The binder covers a largely helical surface of its target, a bacterial UPF0033 domain-containing protein. Nonpolar side chains from the helices and a neighbouring loop offer places to pack, while acidic and basic side chains offer polar partners.

Target sequence: MSTQSLQAPALTLDLKGLLCPMPIVKIAQAIKKVNVGDMVEATATDPGVLADIPAWARTSGNEVVTLERQDKLIRFVVRRLK

The binder is a nanobody of 119 residues, which starts as: DVQLVESGGGLVQAGGSLRLSCAASGFTTPVLSSYWGRQAPGKGREWVSGINTETGLTAYASSVKGRFTISRDNAKNTLYLQMNNLKPEDTALYYCAKLVDYDTGLVYWGQGTQVTVSS

Folding the sequences together gives this model.
Amino acid sequence: MSTQSLQAPALTLDLKGLLCPMPIVKIAQAIKKVNVGDMVEATATDPGVLADIPAWARTSGNEVVTLERQDKLIRFVVRRLK
Amino acid sequence: DVQLVESGGGLVQAGGSLRLSCAASGFTTPVLSSYWGRQAPGKGREWVSGINTETGLTAYASSVKGRFTISRDNAKNTLYLQMNNLKPEDTALYYCAKLVDYDTGLVYWGQGTQVTVSS
Repeated sequence: MSTQSLQAPALTLDLKGLLCPMPIVKIAQAIKKVNVGDMVEATATDPGVLADIPAWARTSGNEVVTLERQDKLIRFVVRRLK
Repeated sequence: DVQLVESGGGLVQAGGSLRLSCAASGFTTPVLSSYWGRQAPGKGREWVSGINTETGLTAYASSVKGRFTISRDNAKNTLYLQMNNLKPEDTALYYCAKLVDYDTGLVYWGQGTQVTVSS
């Protein structure tokens, strides 16, 4: 039951300063540029991503791997599943 | 001929309630997500609340959570924001937005309805 290496993201996006829905639009565009199984990492400052990213992932059939907030900075990682 | 028309704003005393509506017409494709935003005097725009069409998941800015409720009536193509326990800092122009396409980023915006909360 050893810990395994985490997969590195295929893309990293800087979405700081963008207001919803723009961060969700940018992530949806980026997910199409990576292979199935790949991850896209992003940082944002609009609190709307805390709801929009999970909702988008559910609706589009993708996975939220990480979604965390520290002060005003929100970091998330999504995985393309299809 | 897509239109989003907000209504229900007005002048209300602190502690009061208002219900905003956003009537939608002219959409030829399904709406993916619906949002409320606001812009207060002397401040930038603030995201207030959102609801995803397929899942019904909602979210709120921390400043309004527990006081505001986003909802919808799909038969009437109308989005609502129930605002309770209003505070002077809630004074703003409130507008709705609807995202229709993740690939193109196409978003439609309303013109807004003014909410003024007196102390």

All structures and changes in binding described here come from computation, not from measurement. Residues are numbered sequentially along each chain, not by an antibody scheme.

At the start, binder Y35 in CDR1 and L99 and V107 in CDR3 gather around target P21, and framework W47 lies against target C20, D46 and G48. In CDR2, N52 meets target A55 and E54 meets target T59. In CDR3, Y102 rests on target I24 and W56, and D103 forms a salt bridge with target K32. Mutations are always in the binder. Each variant is made from, and compared with, the best design so far, called the reference.

Should L57->K be avoided?

Result: Yes, predicted binding drops. L57 in CDR2 has no steady contact with the target, and the lysine variant cannot be placed on it with confidence. The contacts do not explain the loss.

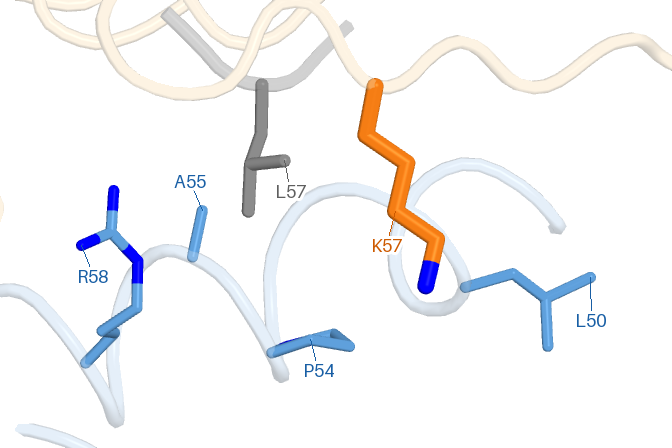
L57->K near target L50, P54, A55 and R58, with the old side chain in gray, the new one in orange and target residues in blue. Throughout, dashed lines are the polar contacts of just the one model drawn; only those that persist from model to model count as bonds in the text.

Is N52->E likely to make the binder stickier toward the target?

Result: No, it is predicted to be less sticky. Binder N52 sits against target A55, whereas the glutamate variant has no reliable pose. A longer, charged side chain may fit poorly here.

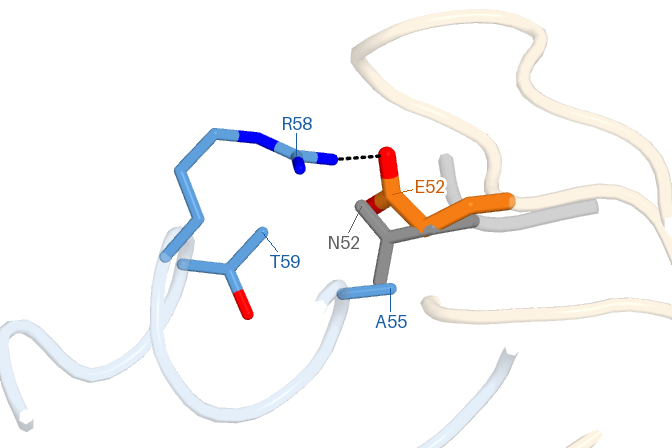
N52->E, shown with target A55, R58 and T59.

Does binding survive Y35->K and T55->W intact?

Result: No, it weakens in the model. Binder Y35 touches target P21 and D52, and T55 only grazes target A55 and R58. The variant finds no convincing placement, and either the new charge at 35 or the bulk at 55 could be responsible.

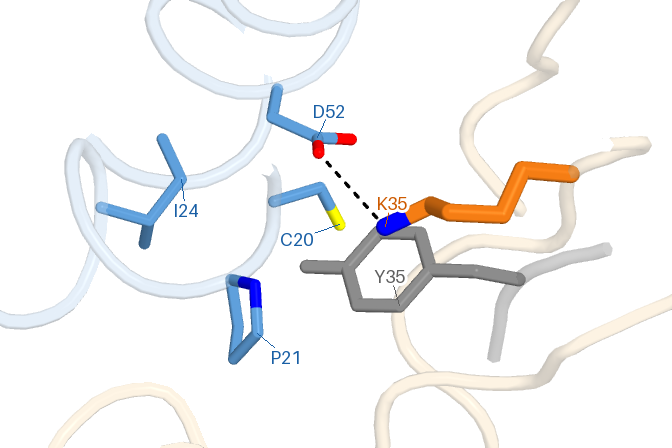
Y35->K, shown with target C20, P21, I24 and D52.

Would V107->I likely compromise the hold of the binder on the target?

Result: Unlikely; the predicted hold stays about the same. Isoleucine leans on target P21 as valine does, while binder Y35 loses its contact with that proline. The extra carbon brings no evident gain, so V107 stays.

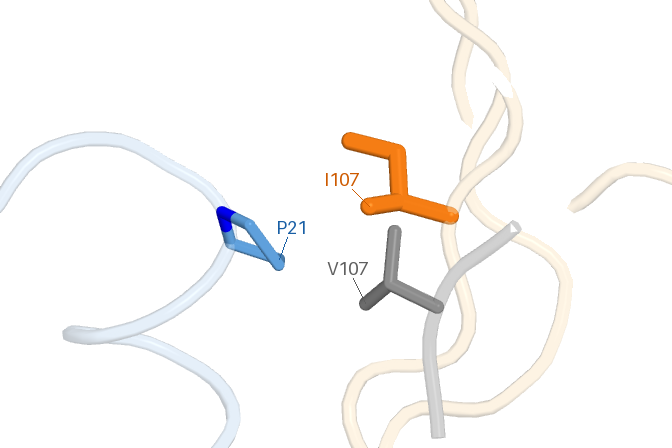
V107->I beside target P21.

Is L57->T harmful or helpful?

Result: Harmful, according to the prediction. As with lysine, no trustworthy pose emerges. Since the leucine has no steady partner on the target, the two losses may point to a role in supporting CDR2 itself.

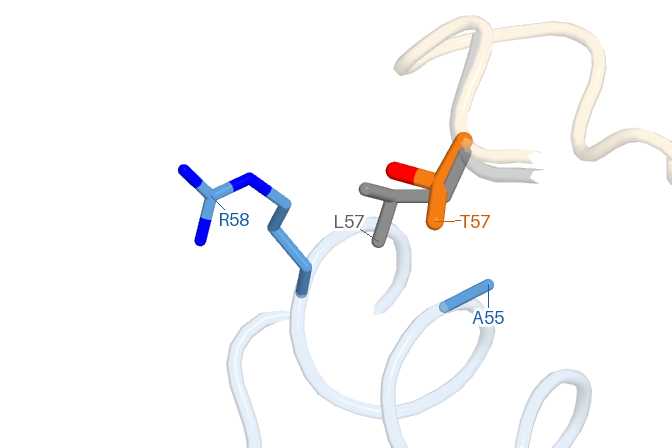
L57->T, laid onto the reference pose, with target A55 and R58.

Does the binder bind the target better with E54->S?

Result: No, computed binding is about the same. Binder E54 rests on target T59, which the shorter serine hardly reaches. That contact seems to matter little in this design, and E54 is retained.

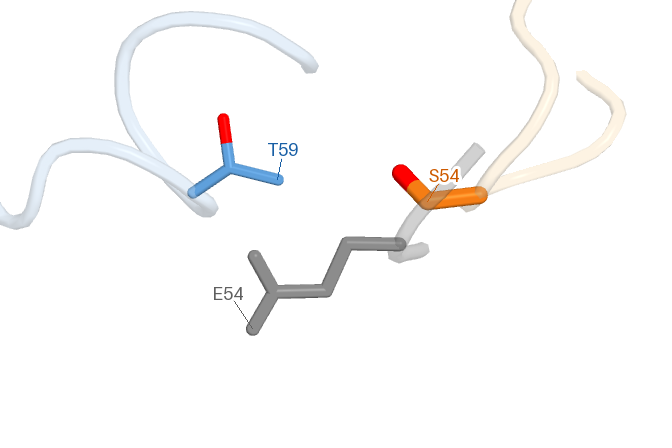
E54->S beside target T59.

Should Y35->F be avoided?

Result: No, it boosts predicted binding, and this variant becomes the reference. Without its hydroxyl, the ring trades target P21 and D52 for C20. Binder N52 also leaves target A55 and hydrogen bonds to target D52. The gain may come from a nonpolar ring against the cysteine, from the new polar pairing, or both.

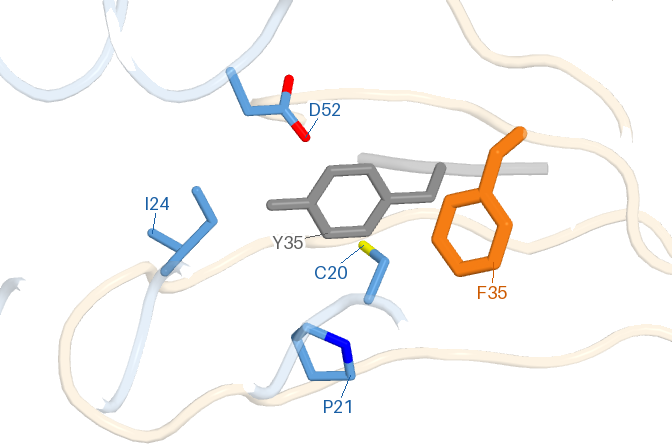
Y35->F, shown with target C20, P21, I24 and D52.

Are V31->I, F35->Y and N52->D together likely to make the binder stickier?

Result: No, it is expected to be less sticky. In the reference, binder V31 makes no lasting contact, F35 touches target C20, and N52 hydrogen bonds to target D52. Aspartate cannot normally donate that bond, but the variant's pose is uncertain and no single mutation can be blamed.

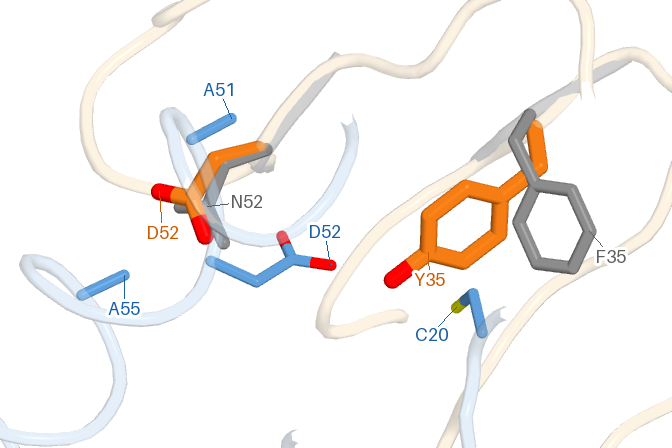
N52->D and F35->Y, laid onto the reference pose, with target C20, A51, D52 and A55.

Does binding survive S33->F, N52->E and T55->D intact?

Result: No, modelled binding weakens. Binder S33 and N52 both hydrogen bond to target D52, and T55 lies against target A55. The variant has no dependable pose, plausibly because it removes both donors and brings negative charges near an acidic residue.

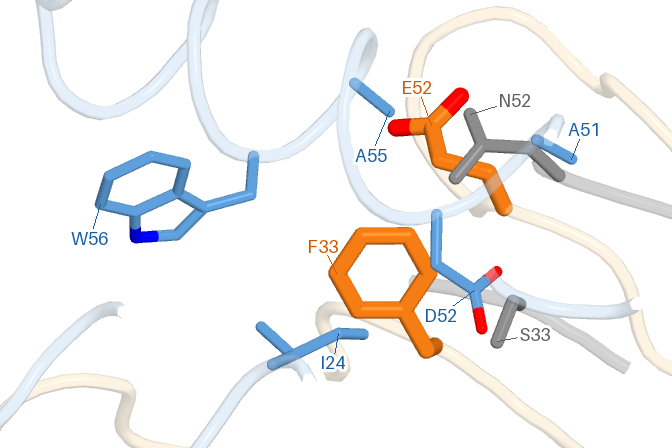
S33->F and N52->E, shown with target I24, A51, D52, A55 and W56.

Would F35->Y with L57->F likely compromise the binder's hold?

Result: Yes, the predicted hold loosens. The ring at 35 moves from target C20 back to P21 and D52, hydrogen bonding to the latter, while binder N52 gives up its own bond there and returns to target A55. Binder L57 touches target A51 in this reference, and so does F57. The earlier rearrangement appears undone, though F57 may share the cost.

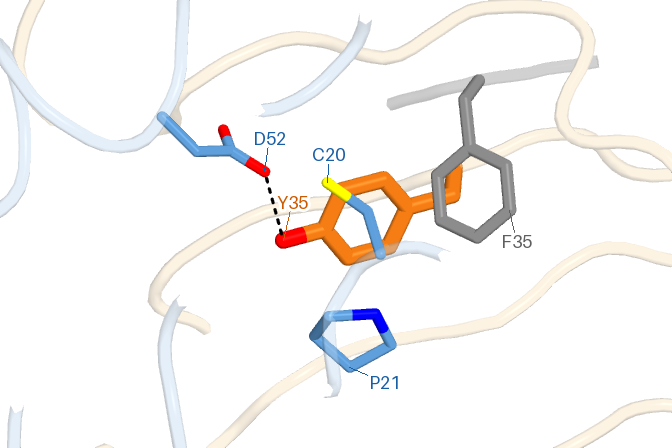
F35->Y, shown with target C20, P21 and D52.

Is the combination of F35->Y, N52->D and T53->P harmful or helpful?

Result: Very helpful, by prediction, and all three mutations enter the reference. This time Y35 stays on target C20. Binder position 52 exchanges its hydrogen bond to target D52 for a salt bridge with target R58. Binder W47, T55 and A59 gain contacts with target C20, R58 and L50 respectively, while W47 leaves target D46 and L57 leaves target A51.

Position 53 has no steady contact before or after. Yet the other two mutations fare worse when combined with V31->I instead, so the rigid proline may shape CDR2 to present the aspartate to the arginine. It is not tested alone.

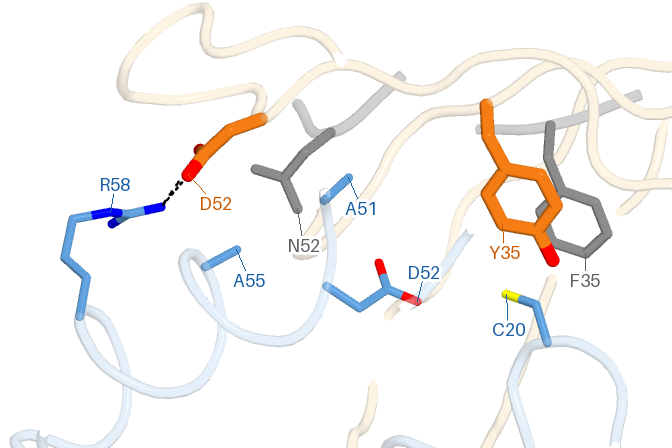
N52->D and F35->Y, shown with target C20, A51, D52, A55 and R58.

Does the binder bind better with S33->H and G105->F?

Result: No, predicted binding is far worse. Binder S33 hydrogen bonds to target D52, and G105 in CDR3 just brushes target P21 and V25. Rings in place of these small residues may crowd the interface, but the variant cannot be positioned reliably enough to tell.

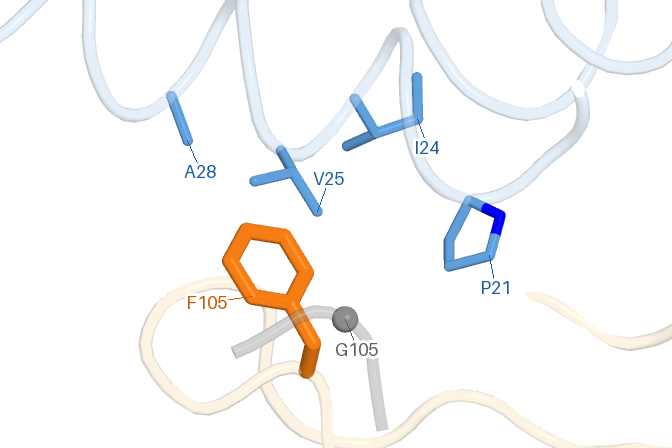
G105->F, shown with target P21, I24, V25 and A28.

Should the pair E54->W and G105->T be avoided?

Result: Yes, computed binding drops sharply. Binder E54 now lies against target R58, where tryptophan would remove a complementary charge. Threonine adds a branched side chain near target P21 and V25 and restricts the backbone more than glycine does. With no credible pose, either explanation remains open.

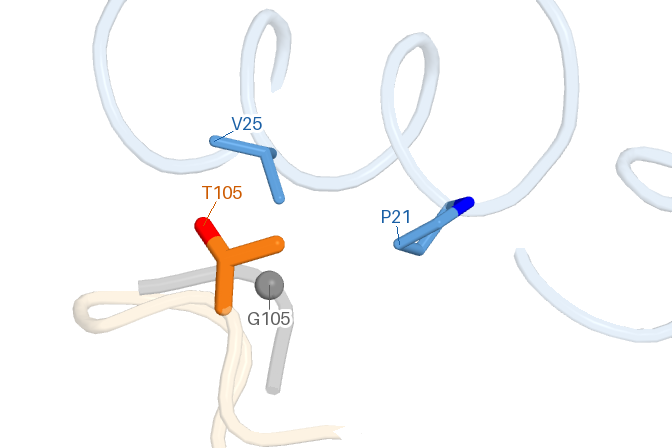
G105->T beside target P21 and V25.

Are A59->Y and L99->F likely to make the binder stickier?

Result: No, it comes out less sticky in the model. Binder Y59 keeps alanine's contacts with target L50 and A51. F99 reaches beyond target P21 to C20, I24 and D52, and binder Y102 gains target D52 and A55. However, binder R45, W47 and T55 lose target L19, C20 and R58 respectively. The added bulk may improve local packing at the expense of the wider fit.

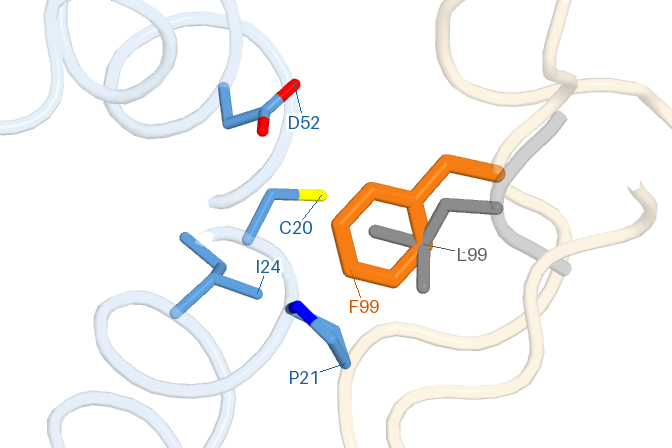
L99->F, shown with target C20, P21, I24 and D52.

Does binding survive Y35->M, D52->W and D103->V intact?

Result: No, it is predicted to weaken greatly. Binder M35 still touches target C20, but the salt bridges to target R58 and K32 vanish. W52 instead lies on target A51 and D52, hydrogen bonding to the latter, and V103 only skims target A28 and K32. The binder shifts, gaining CDR3 contacts while its T55 and A59 lose theirs. Losing the charge pairs is a plausible cause, though neither is tested alone.

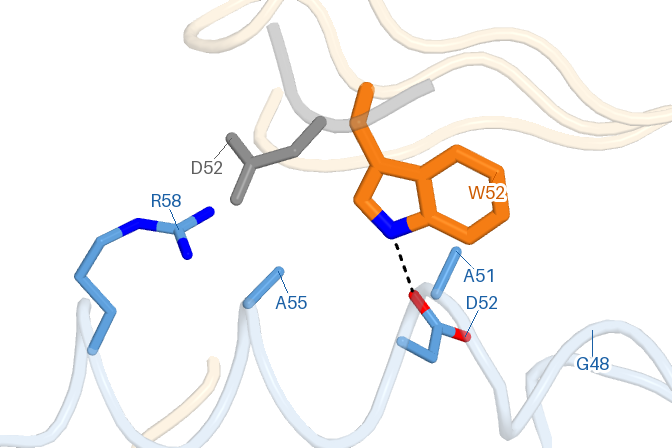
Binder D52->W, shown with target G48, A51, D52, A55 and R58.

Would L106->E likely compromise the binder's hold?

Result: Unlikely; the modelled hold is about the same. Neither side chain at this CDR3 position steadily engages the target, which probably explains why a charge is tolerated. The reference keeps L106.

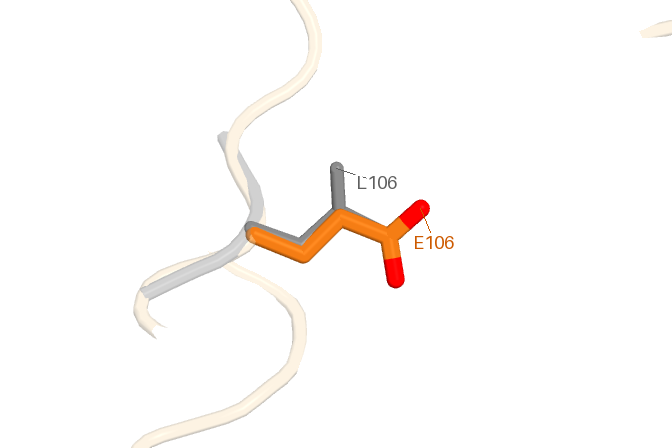
L106->E, with no target residue close enough to be drawn.

Is T58->A with L99->I harmful or helpful?

Result: Helpful, the prediction suggests, and both are carried forward. Binder position 58 has no steady contact in either form. Where L99 presses on target P21, I99 only lightly touches C20, P21 and D52. Binder L32 gains target T59, and Y102 gains target A55 but loses a hydrogen bond to the backbone of target W56. Binder R45 and T55 part from target L19 and R58. This mixed exchange does not clearly explain the gain.

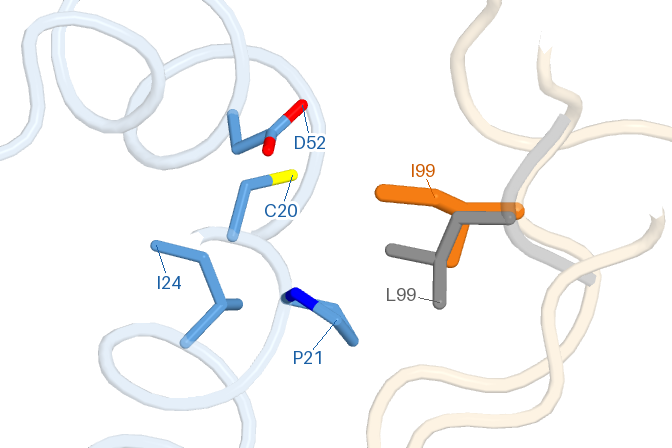
L99->I, shown with target C20, P21, I24 and D52.

Does the binder bind better with Y102->W?

Result: Yes, predicted binding is better, and this variant becomes the reference. Tryptophan keeps tyrosine's contacts with target I24, D52, A55 and W56 and adds a hydrogen bond to target T59. Binder T55 also regains target R58. The indole seems to suit this site by combining a broad nonpolar face with an NH donor.

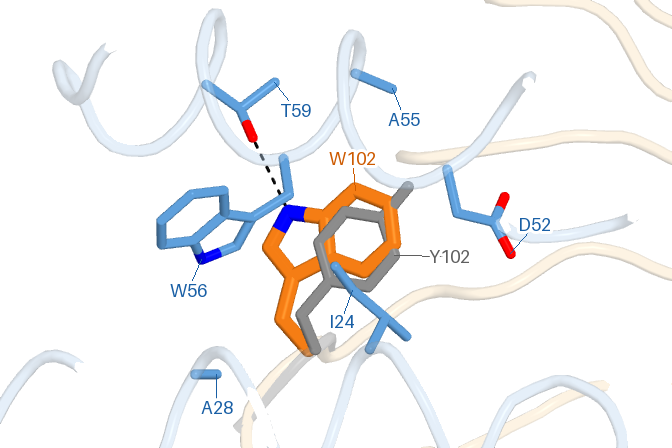
Y102->W, shown with target I24, A28, D52, A55, W56 and T59.

Should S33->H be avoided?

Result: Yes, predicted binding falls steeply. Serine's hydrogen bond to target D52 gives way to one with the backbone of target A51, and the histidine ring lies against target A51 and A55. Farther off, the backbone hydrogen bond between binder Y60 and target R69 is lost. The site appears to need a small donor, which could also account for the loss when S33->H accompanies G105->F.

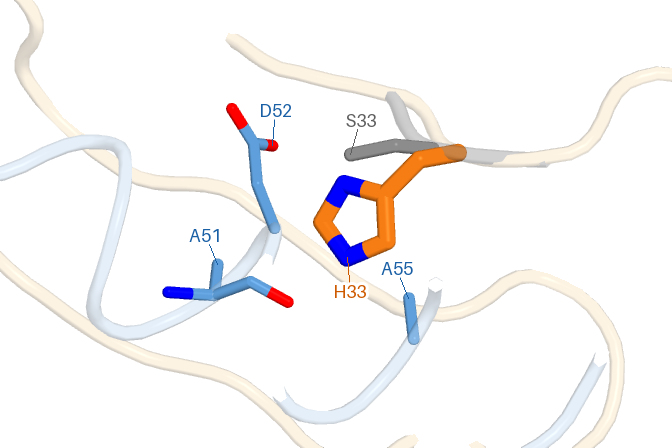
S33->H, shown with target A51, D52 and A55.

The best design overall carries N52->D, T53->P, T58->A, L99->I and Y102->W, with position 35 back at tyrosine. It has a confidently modelled interface and is predicted to bind far better than the starting design.

Final sequence: DVQLVESGGGLVQAGGSLRLSCAASGFTTPVLSSYWGRQAPGKGREWVSGIDPETGLAAYASSVKGRFTISRDNAKNTLYLQMNNLKPEDTALYYCAKIVDWDTGLVYWGQGTQVTVSS

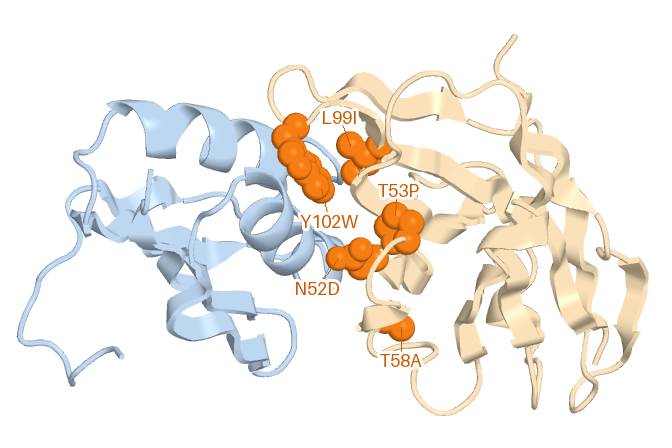
The whole final complex, with the target in pale blue, the binder in pale orange and side chains that differ from the start as orange spheres.

Against this target, the predictions favor nonpolar packing supported by well-placed polar partners. For packing, they favor an aromatic ring at binder position 35 that joins W47 against target C20, aliphatic side chains at 99 and 107 around target P21, and tryptophan at 102, covering target I24 and W56 and reaching T59. Binder A59 lies against target L50 and A51.

For polar contacts, they favor a small donor, binder S33, facing target D52, and acidic residues facing the target's basic ones: binder D103 at target K32, and binder D52 and E54 at target R58. Aspartate at binder position 52 appears in an improved design only alongside P53, so the two are best kept together.

The predictions disfavor histidine at binder position 33, glutamate at 52, and lysine or threonine at 57. On the less certain evidence of combined mutations, they also argue against enlarging G105, placing rings at both 59 and 99, and giving up the salt bridges.